Side-chain substitutions at the interface of a GrpE minibinder

The target is the GrpE protein from Spirosomataceae: MKQLIEIANQLHVLEKKIAKAPDTAQCIRHIQRIKKSLEEMEFTYYSPQGEKYTDSRTDVEANLMGECSDNMRITEVIKPIVMQNNKIVQVGVVIVEAIV

The starting design is a minibinder of 93 residues: SRIERMFNKLSDEGKRLFIKYGKEYLKEDRKIREEFKGLLGKEDKEALRHALNKLQARVVRQALEKAEDMDLDDITLFVKLFGVFVREVRRAN

Predicted complex (target, then binder):
């Protein structure tokens, strides 16, 4: 369990690094194959970057930058949401900011 | 203090980044507050808070760009510590 969560965390970090680097289409394809294989084992990880944040969602732990508002978004994902057999095994750790 | 205890738990790299970007935050916080010196309206106080919120977000983002190889628990602690630090700076001013 802890080792699979760490694999998900490292894949998340690798995806973030690849998104910033040029000429990485080949690398992302292999990551997608790994991700698909994990999904076939009922193990998934998910980055909610860009999604709306409200206190009602239970899949992330939010770290607020600035003041609360009624219109907040996830601007950075530190740890992904990790699920096994449709159950959350790691709550995502995110930064949230007020929109405009 | 809480800040000292959290700081001591950071990795050496986390400590280095906190010192560097904490100093940058204090420098820019002072500059922004000087721009608002003598402006006492509610709109002015709200504008100051918004500017300082934007400063916090910008500085943390810059620090995280340099933290790509840090352990994710260490990054999480850094982000929480920086939040406590900024709240303390605001309370002291």
């Amino acid at each position: 369990m802890k080792q699979l969560i760490e694999i998900a965390n490292q894949l998340h970090v690798l995806e973030k690094k690849i998104a910033k680097a040029p000429d990485t289409a080949q690398c992302i394809r292999h990551i997608q194959r790994i991700k698909k294989s994990l999904e076939e084992m009922e193990f998934t990880y998910y980055s909610p970057q860009g999604e709306k944040y409200t206190d009602s969602r239970t899949d992330v732990e939010a770290n607020l930058m600035g003041e609360c508002s009624d219109n907040m978004r996830i601007t950075e994902v530190i740890k992904p949401i990790v699920m096994q057999n449709n159950k959350i095994v790691q709550v995502g750790v995110v930064i949230v900011e007020a929109i405009v | 203090s809480r800040i000292e205890r959290m700081f001591n738990k950071l990795s050496d790299e986390g400590k280095r980044l906190f010192i560097k970007y904490g100093k940058e935050y204090l420098k820019e916080d002072r500059k922004i507050r000087e721009e608002f010196k003598g402006l006492l309206g509610k709109e002015d106080k709200e504008a100051l808070r918004h500017a300082l919120n934007k400063l916090q977000a910008r500085v943390v983002r810059q620090a995280l760009e340099k933290a790509e190889d840090m352990d994710l628990d260490d990054i999480t602690l850094f982000v929480k510590l920086f939040g406590v630090f900024v709240r303390e700076v605001r309370r002291a001013n």

The site on GrpE spans several strands, a loop and a helical surface. Binder helix 3 lies along the target loop of Met65, Gly66 and Glu67 and reaches target Glu97. Helix 4 covers the target strand residues Ile78, Val93 and Ile95, while an acidic binder loop faces target Lys17 and Lys20. All structures and outcomes here are computed, with each verdict resting on a prediction model's rating of the interface and none on experiment. Each candidate is compared with the template, the best design so far.

The first candidate combines Arg49→Asn and Val79→Tyr. Arg49 forms a salt bridge with target Glu67, and Val79 rests against target Asn63, Ile78 and Ile95. Predicted binding is reduced. Asn49 only grazes Glu67, Tyr79 exchanges target Asn63 for Met65, and the links from binder Asn53 to target Gly66 and binder Arg61 to target Glu97 disappear. Either the lost charge or the added bulk could be responsible.

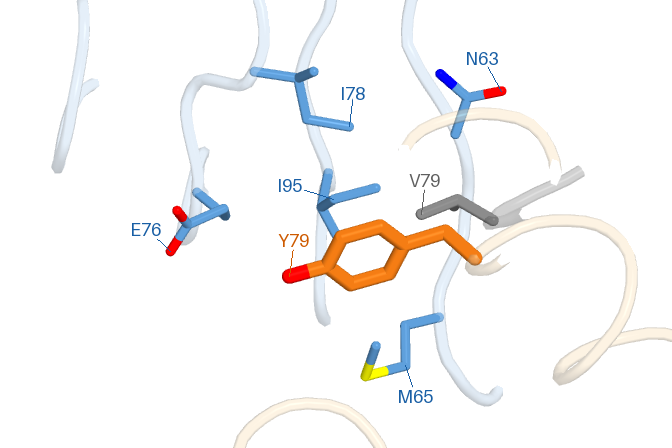
Val79→Tyr, with the old side chain in gray, the new one in orange, and target Asn63, Met65, Ile78 and Ile95 in blue. The close-ups each come from a single predicted structure, whose polar contacts are dashed; the discussion ignores those that don't recur across predictions.

Arg61→Leu replaces the helix 3 residue that pairs with target Glu97. The candidate ranks far worse, and the model cannot place it with confidence. Leucine cannot form a salt bridge, which suggests that this charge pair helps anchor the helix.

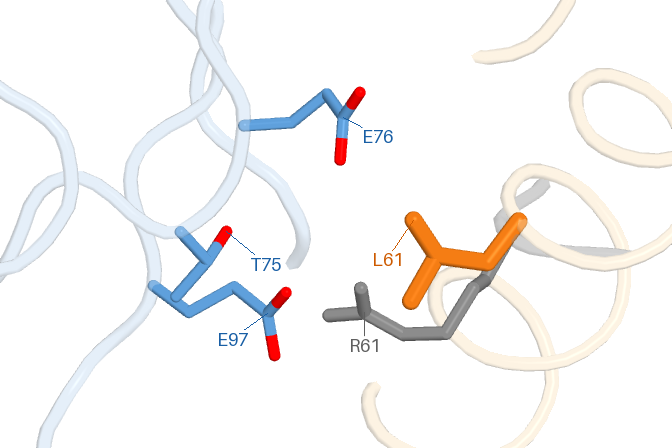
Arg61→Leu laid onto the template's pose, near target Thr75, Glu76 and Glu97.

Arg49→Leu alters only the partner of target Glu67. Predicted affinity decreases. Leucine still lies against the glutamate but offers it no countercharge. Elsewhere, binder Ala57 and Lys80 gain packing while Val79 loses target Ile78. Both replacements of Arg49 are consistent with a need for positive charge there.

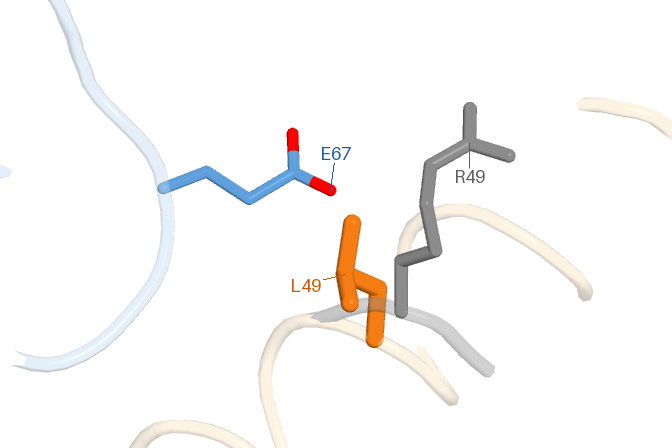
Arg49→Leu beside target Glu67.

In the next candidate, Gln56→Phe puts an aromatic ring where glutamine leans on target Met65. It is far inferior by the score and yields no reliable pose. Although methionine often packs well with aromatic rings, this one may be too bulky for the space beside the loop.

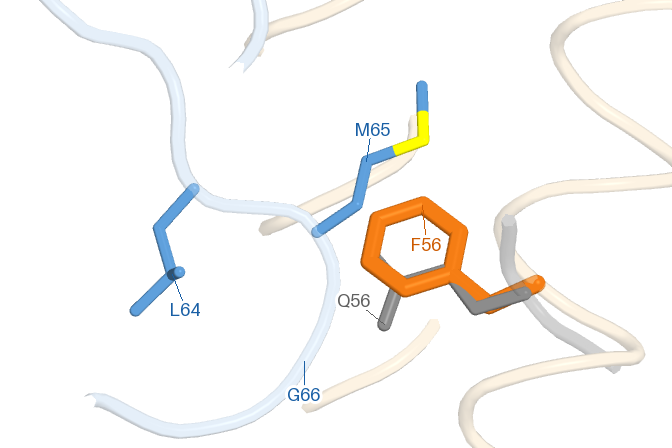
Gln56→Phe with target Leu64, Met65 and Gly66.

Gln56→Asp and Glu68→Asp shorten the side chains that meet target Met65 and Lys20, respectively. Predicted binding is greatly reduced, and the docking becomes uncertain. A carboxylate may suit the methionine poorly, or the shorter acid may fail to reach the lysine; the effects cannot be separated.

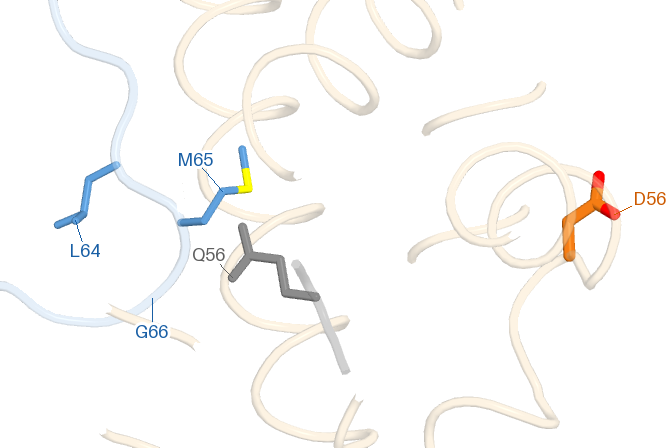
Gln56→Asp superimposed on the template's pose, with target Leu64, Met65 and Gly66.

Gln56→Thr again changes the neighbour of target Met65, this time alongside Leu72→Tyr, whose leucine sits among target Asn9, Val13 and Lys79. The pair ranks much worse. No trustworthy complex emerges, so one can only infer that threonine is too short or tyrosine too large.

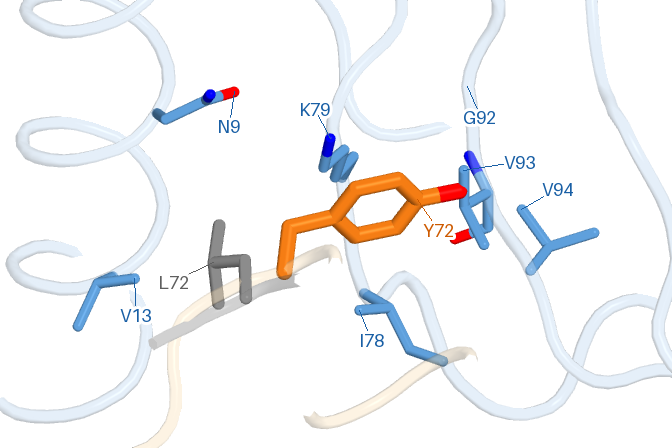
Leu72→Tyr laid onto the template's pose, among target Asn9, Val13, Ile78, Lys79 and Val93.

His50→Gln changes a helix 3 residue with no consistent target contact. Predicted binding is improved, and this candidate becomes the template. Gln50 just brushes target Val100, a contact too slight to explain the gain.

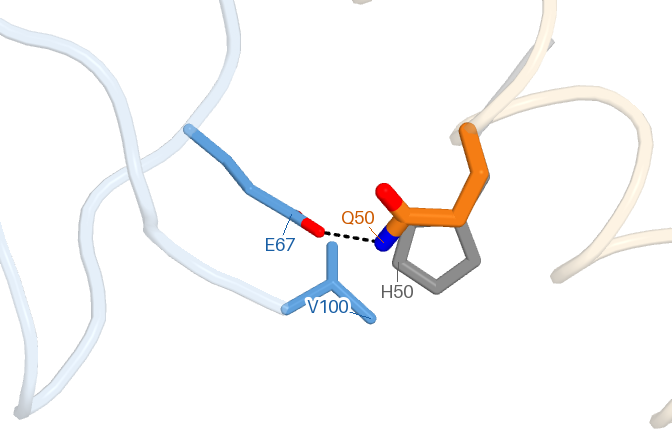
His50→Gln near target Glu67 and Val100.

Ala57→Glu, Leu72→Phe and Ile75→Tyr are introduced together. Ala57 lies at the fringe of target Met65 and Glu97, Leu72 meets target Asn9, Val13 and Lys79, and Ile75 rests on target Ile78. Predicted affinity decreases sharply, leaving no dependable pose. Repulsion between the new glutamate and target Glu97 is plausible, as is crowding by either ring.

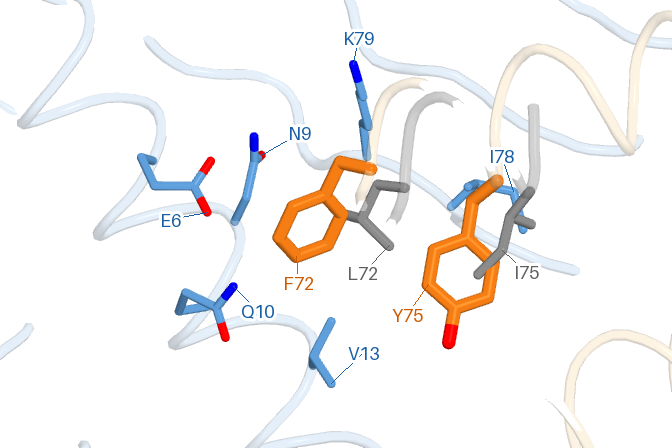
Leu72→Phe and Ile75→Tyr with target Asn9, Val13, Ile78 and Lys79.

Another candidate pairs Gln56→Tyr with Leu64→Gln. In this template, Gln56 touches target Met65 and hydrogen-bonds to the backbone of target Gly66, while binder Leu64 only skims target Ile95. The result is far inferior by the score, and its placement is unresolved. Leu64→Gln may contribute, but the behaviour of Phe56 suggests that a ring is again a poor substitute for the flexible amide.

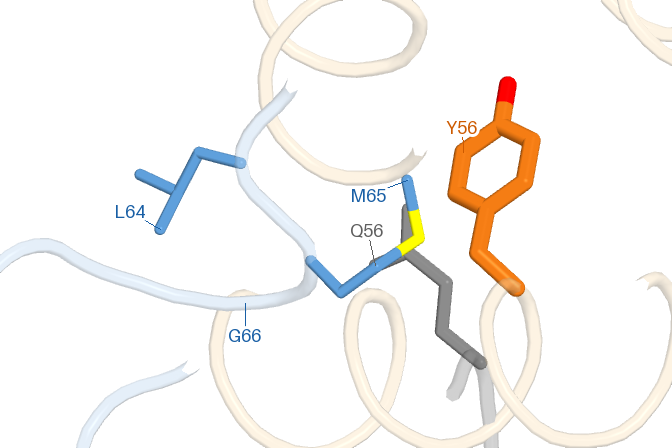
Gln56→Tyr overlaid on the template's pose, beside target Leu64, Met65 and Gly66.

Asn53→Asp alters a residue lying against target Gly66, and the accompanying Asp74→Glu alters one with no regular partner on the target. Predicted binding is strongly reduced. The model settles on no convincing arrangement. A new negative charge near target Glu67 is a likely cause, although neither substitution is tested alone.

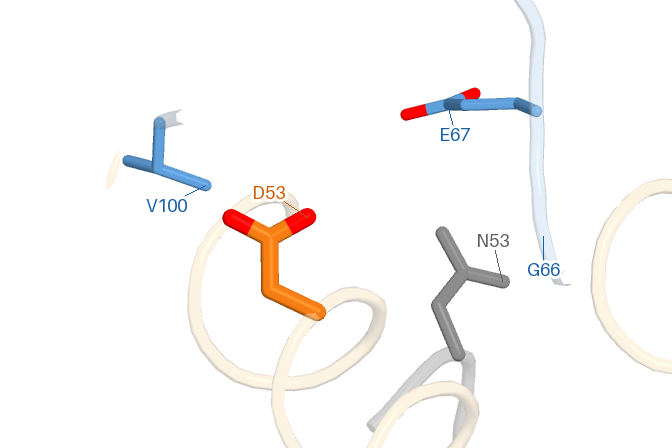
Asn53→Asp laid onto the template's pose, near target Gly66, Glu67 and Val100.

Lys54→Pro and Ile75→Lys come next. Lys54 makes no lasting contact with GrpE, whereas Ile75 sits against target Ile78. The candidate ranks better, and both substitutions are carried forward. Pro54 stays off the target and Lys75 scarcely reaches Ile78. Binder Asn53, however, gains packing and a hydrogen bond to the backbone at target Glu67, and binder Ala57 settles onto target Met65, while binder Gln56 and Lys80 lose their hydrogen bonds. Helix 3 may sit differently against the loop, though neither substitution can be credited individually.

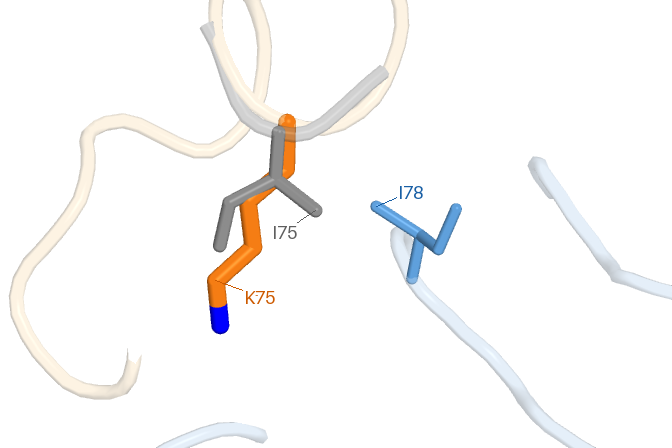
Ile75→Lys beside target Ile78.

Glu43→Ala removes a charge from a helix 3 position that has no stable target contact. Predicted binding is essentially unchanged, and the template is retained. Alanine makes no such contact either, so the position probably matters little to the interface.

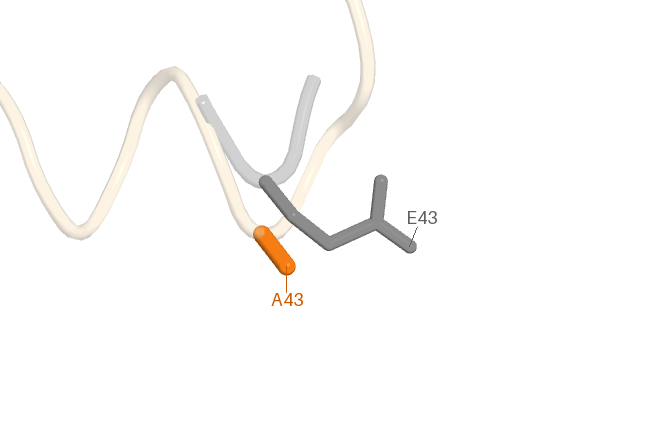
Glu43→Ala, with no target residue near enough to be drawn.

Leu39→Lys and Leu40→Ser, at loop positions without persistent target contacts, are combined with Thr76→Val, where threonine rests on target Val93. Predicted affinity increases, and all three enter the template. Val76 touches target Ile78 as well as Val93, binder Lys80 regains its hydrogen bond to target Asn63, and the loop residues remain unengaged. Exchanging a hydroxyl for a methyl plausibly suits this hydrophobic patch, but a contribution from the loop cannot be excluded.

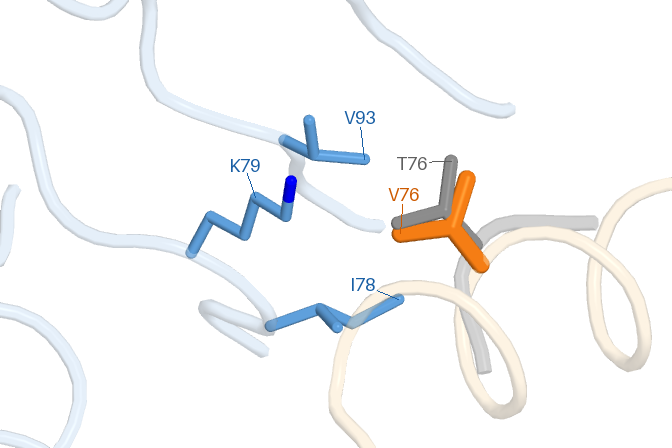
Thr76→Val with target Ile78, Lys79 and Val93.

Val76→Met lengthens the side chain that now spans target Ile78 and Val93. This candidate is inferior by the score. Methionine keeps Val93 but trades Ile78 for target Lys79, suggesting that the patch prefers a compact, branched shape as well as a nonpolar one.

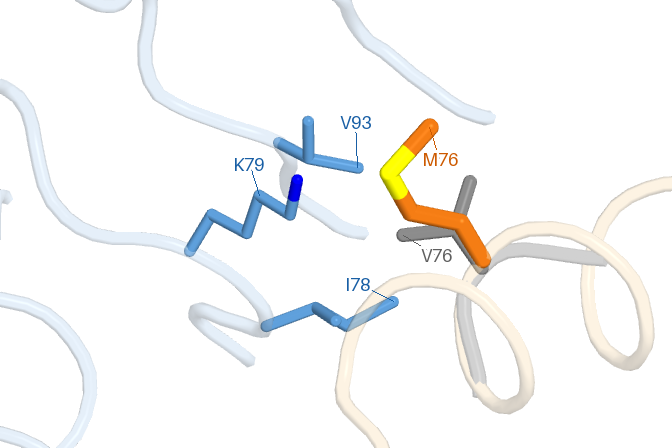
Val76→Met with target Ile78, Lys79 and Val93.

Asn53→His is paired with Glu68→Ser. Asn53 lies on target Gly66 and Glu67, bonding to the latter's backbone, and Glu68 now forms its salt bridge with target Lys17. Predicted binding is reduced. Histidine preserves the asparagine's contacts, whereas serine hardly reaches the lysine, making the lost salt bridge the likelier, though unproven, cause.

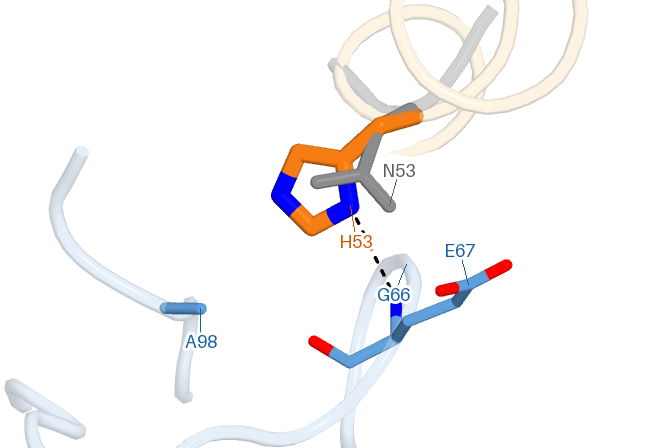
Asn53→His near target Gly66, Glu67 and Ala98.

Glu65→Gln neutralizes a binder residue in marginal contact with target Lys20, while Leu72→Ala trims the one lodged among target Asn9, Val13 and Lys79. The candidate ranks far worse. Ala72 retains only Lys79, Gln65 has no steady partner, and binder Val79 loses target Ile78. The missing leucine packing probably matters most, since Glu65 had little contact to lose.

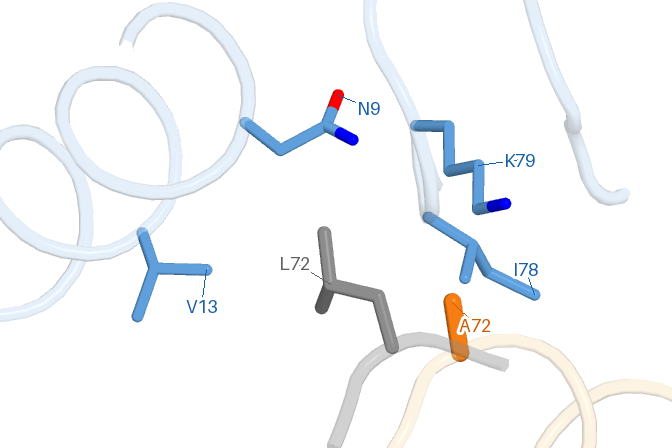
Leu72→Ala among target Asn9, Val13, Ile78 and Lys79.

Ala57→Ser adds a hydroxyl where alanine abuts target Met65 and Glu97. Predicted affinity is about the same, so the template keeps alanine. Serine preserves the packing and adds a hydrogen bond to Glu97, whose benefit may be offset by the cost of removing water from the hydroxyl.

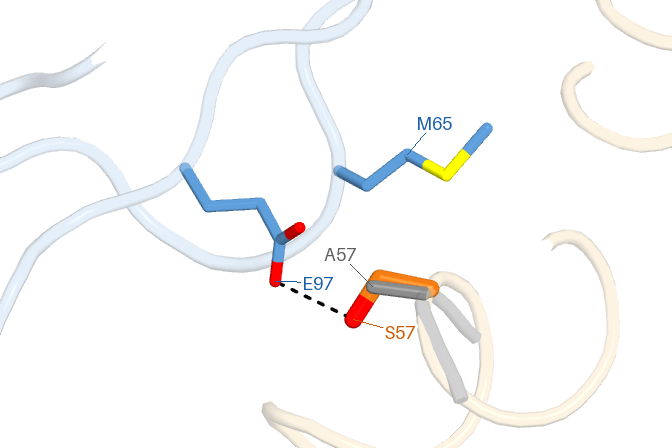
Ala57→Ser with target Met65 and Glu97.

The best design carries Leu39→Lys, Leu40→Ser, His50→Gln, Lys54→Pro, Ile75→Lys and Thr76→Val. It ranks far better than the starting design, and its interface is predicted with confidence.

Its sequence is: SRIERMFNKLSDEGKRLFIKYGKEYLKEDRKIREEFKGKSGKEDKEALRQALNPLQARVVRQALEKAEDMDLDDKVLFVKLFGVFVREVRRAN

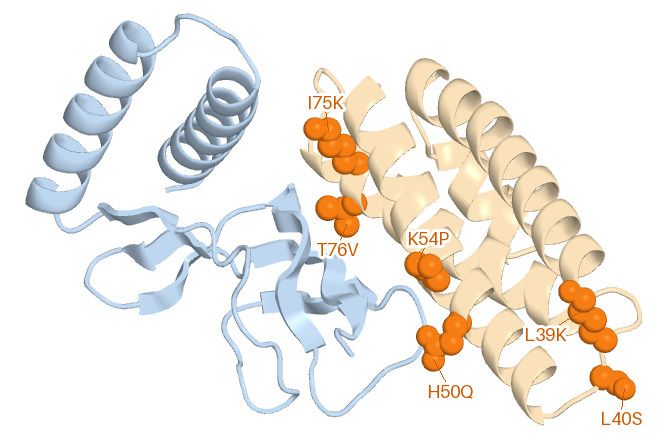
The final complex, with the target in pale blue, the binder in pale orange and the side chains that differ from the start as orange spheres.

Against this target, the predictions favor closely fitted aliphatic side chains bordered by complementary charges. On binder helix 4, this means Leu72 against target Asn9, Val13 and Lys79, with valines at 76 and 79 over the patch of target Ile78, Val93 and Ile95. On helix 3, it means Gln56, a small residue at 57 and Val60 around target Met65, with neutral Asn53 bonding to the target loop's backbone. Binder Arg49 and Arg61 answer target Glu67 and Glu97, and binder Glu68 answers target Lys17. Binder Asp73 and Lys80 pair with target Lys79 and Glu61, although, like Val60, they are never varied.

The predictions disfavor removing either arginine, placing a ring at 56 or extending Val76 to methionine. Less certainly, because the evidence comes from combined substitutions, they also disfavor shortening Gln56, resizing Leu72, enlarging Val79, removing the charge at 68 and adding acids at 53 or 57, near the target's glutamates.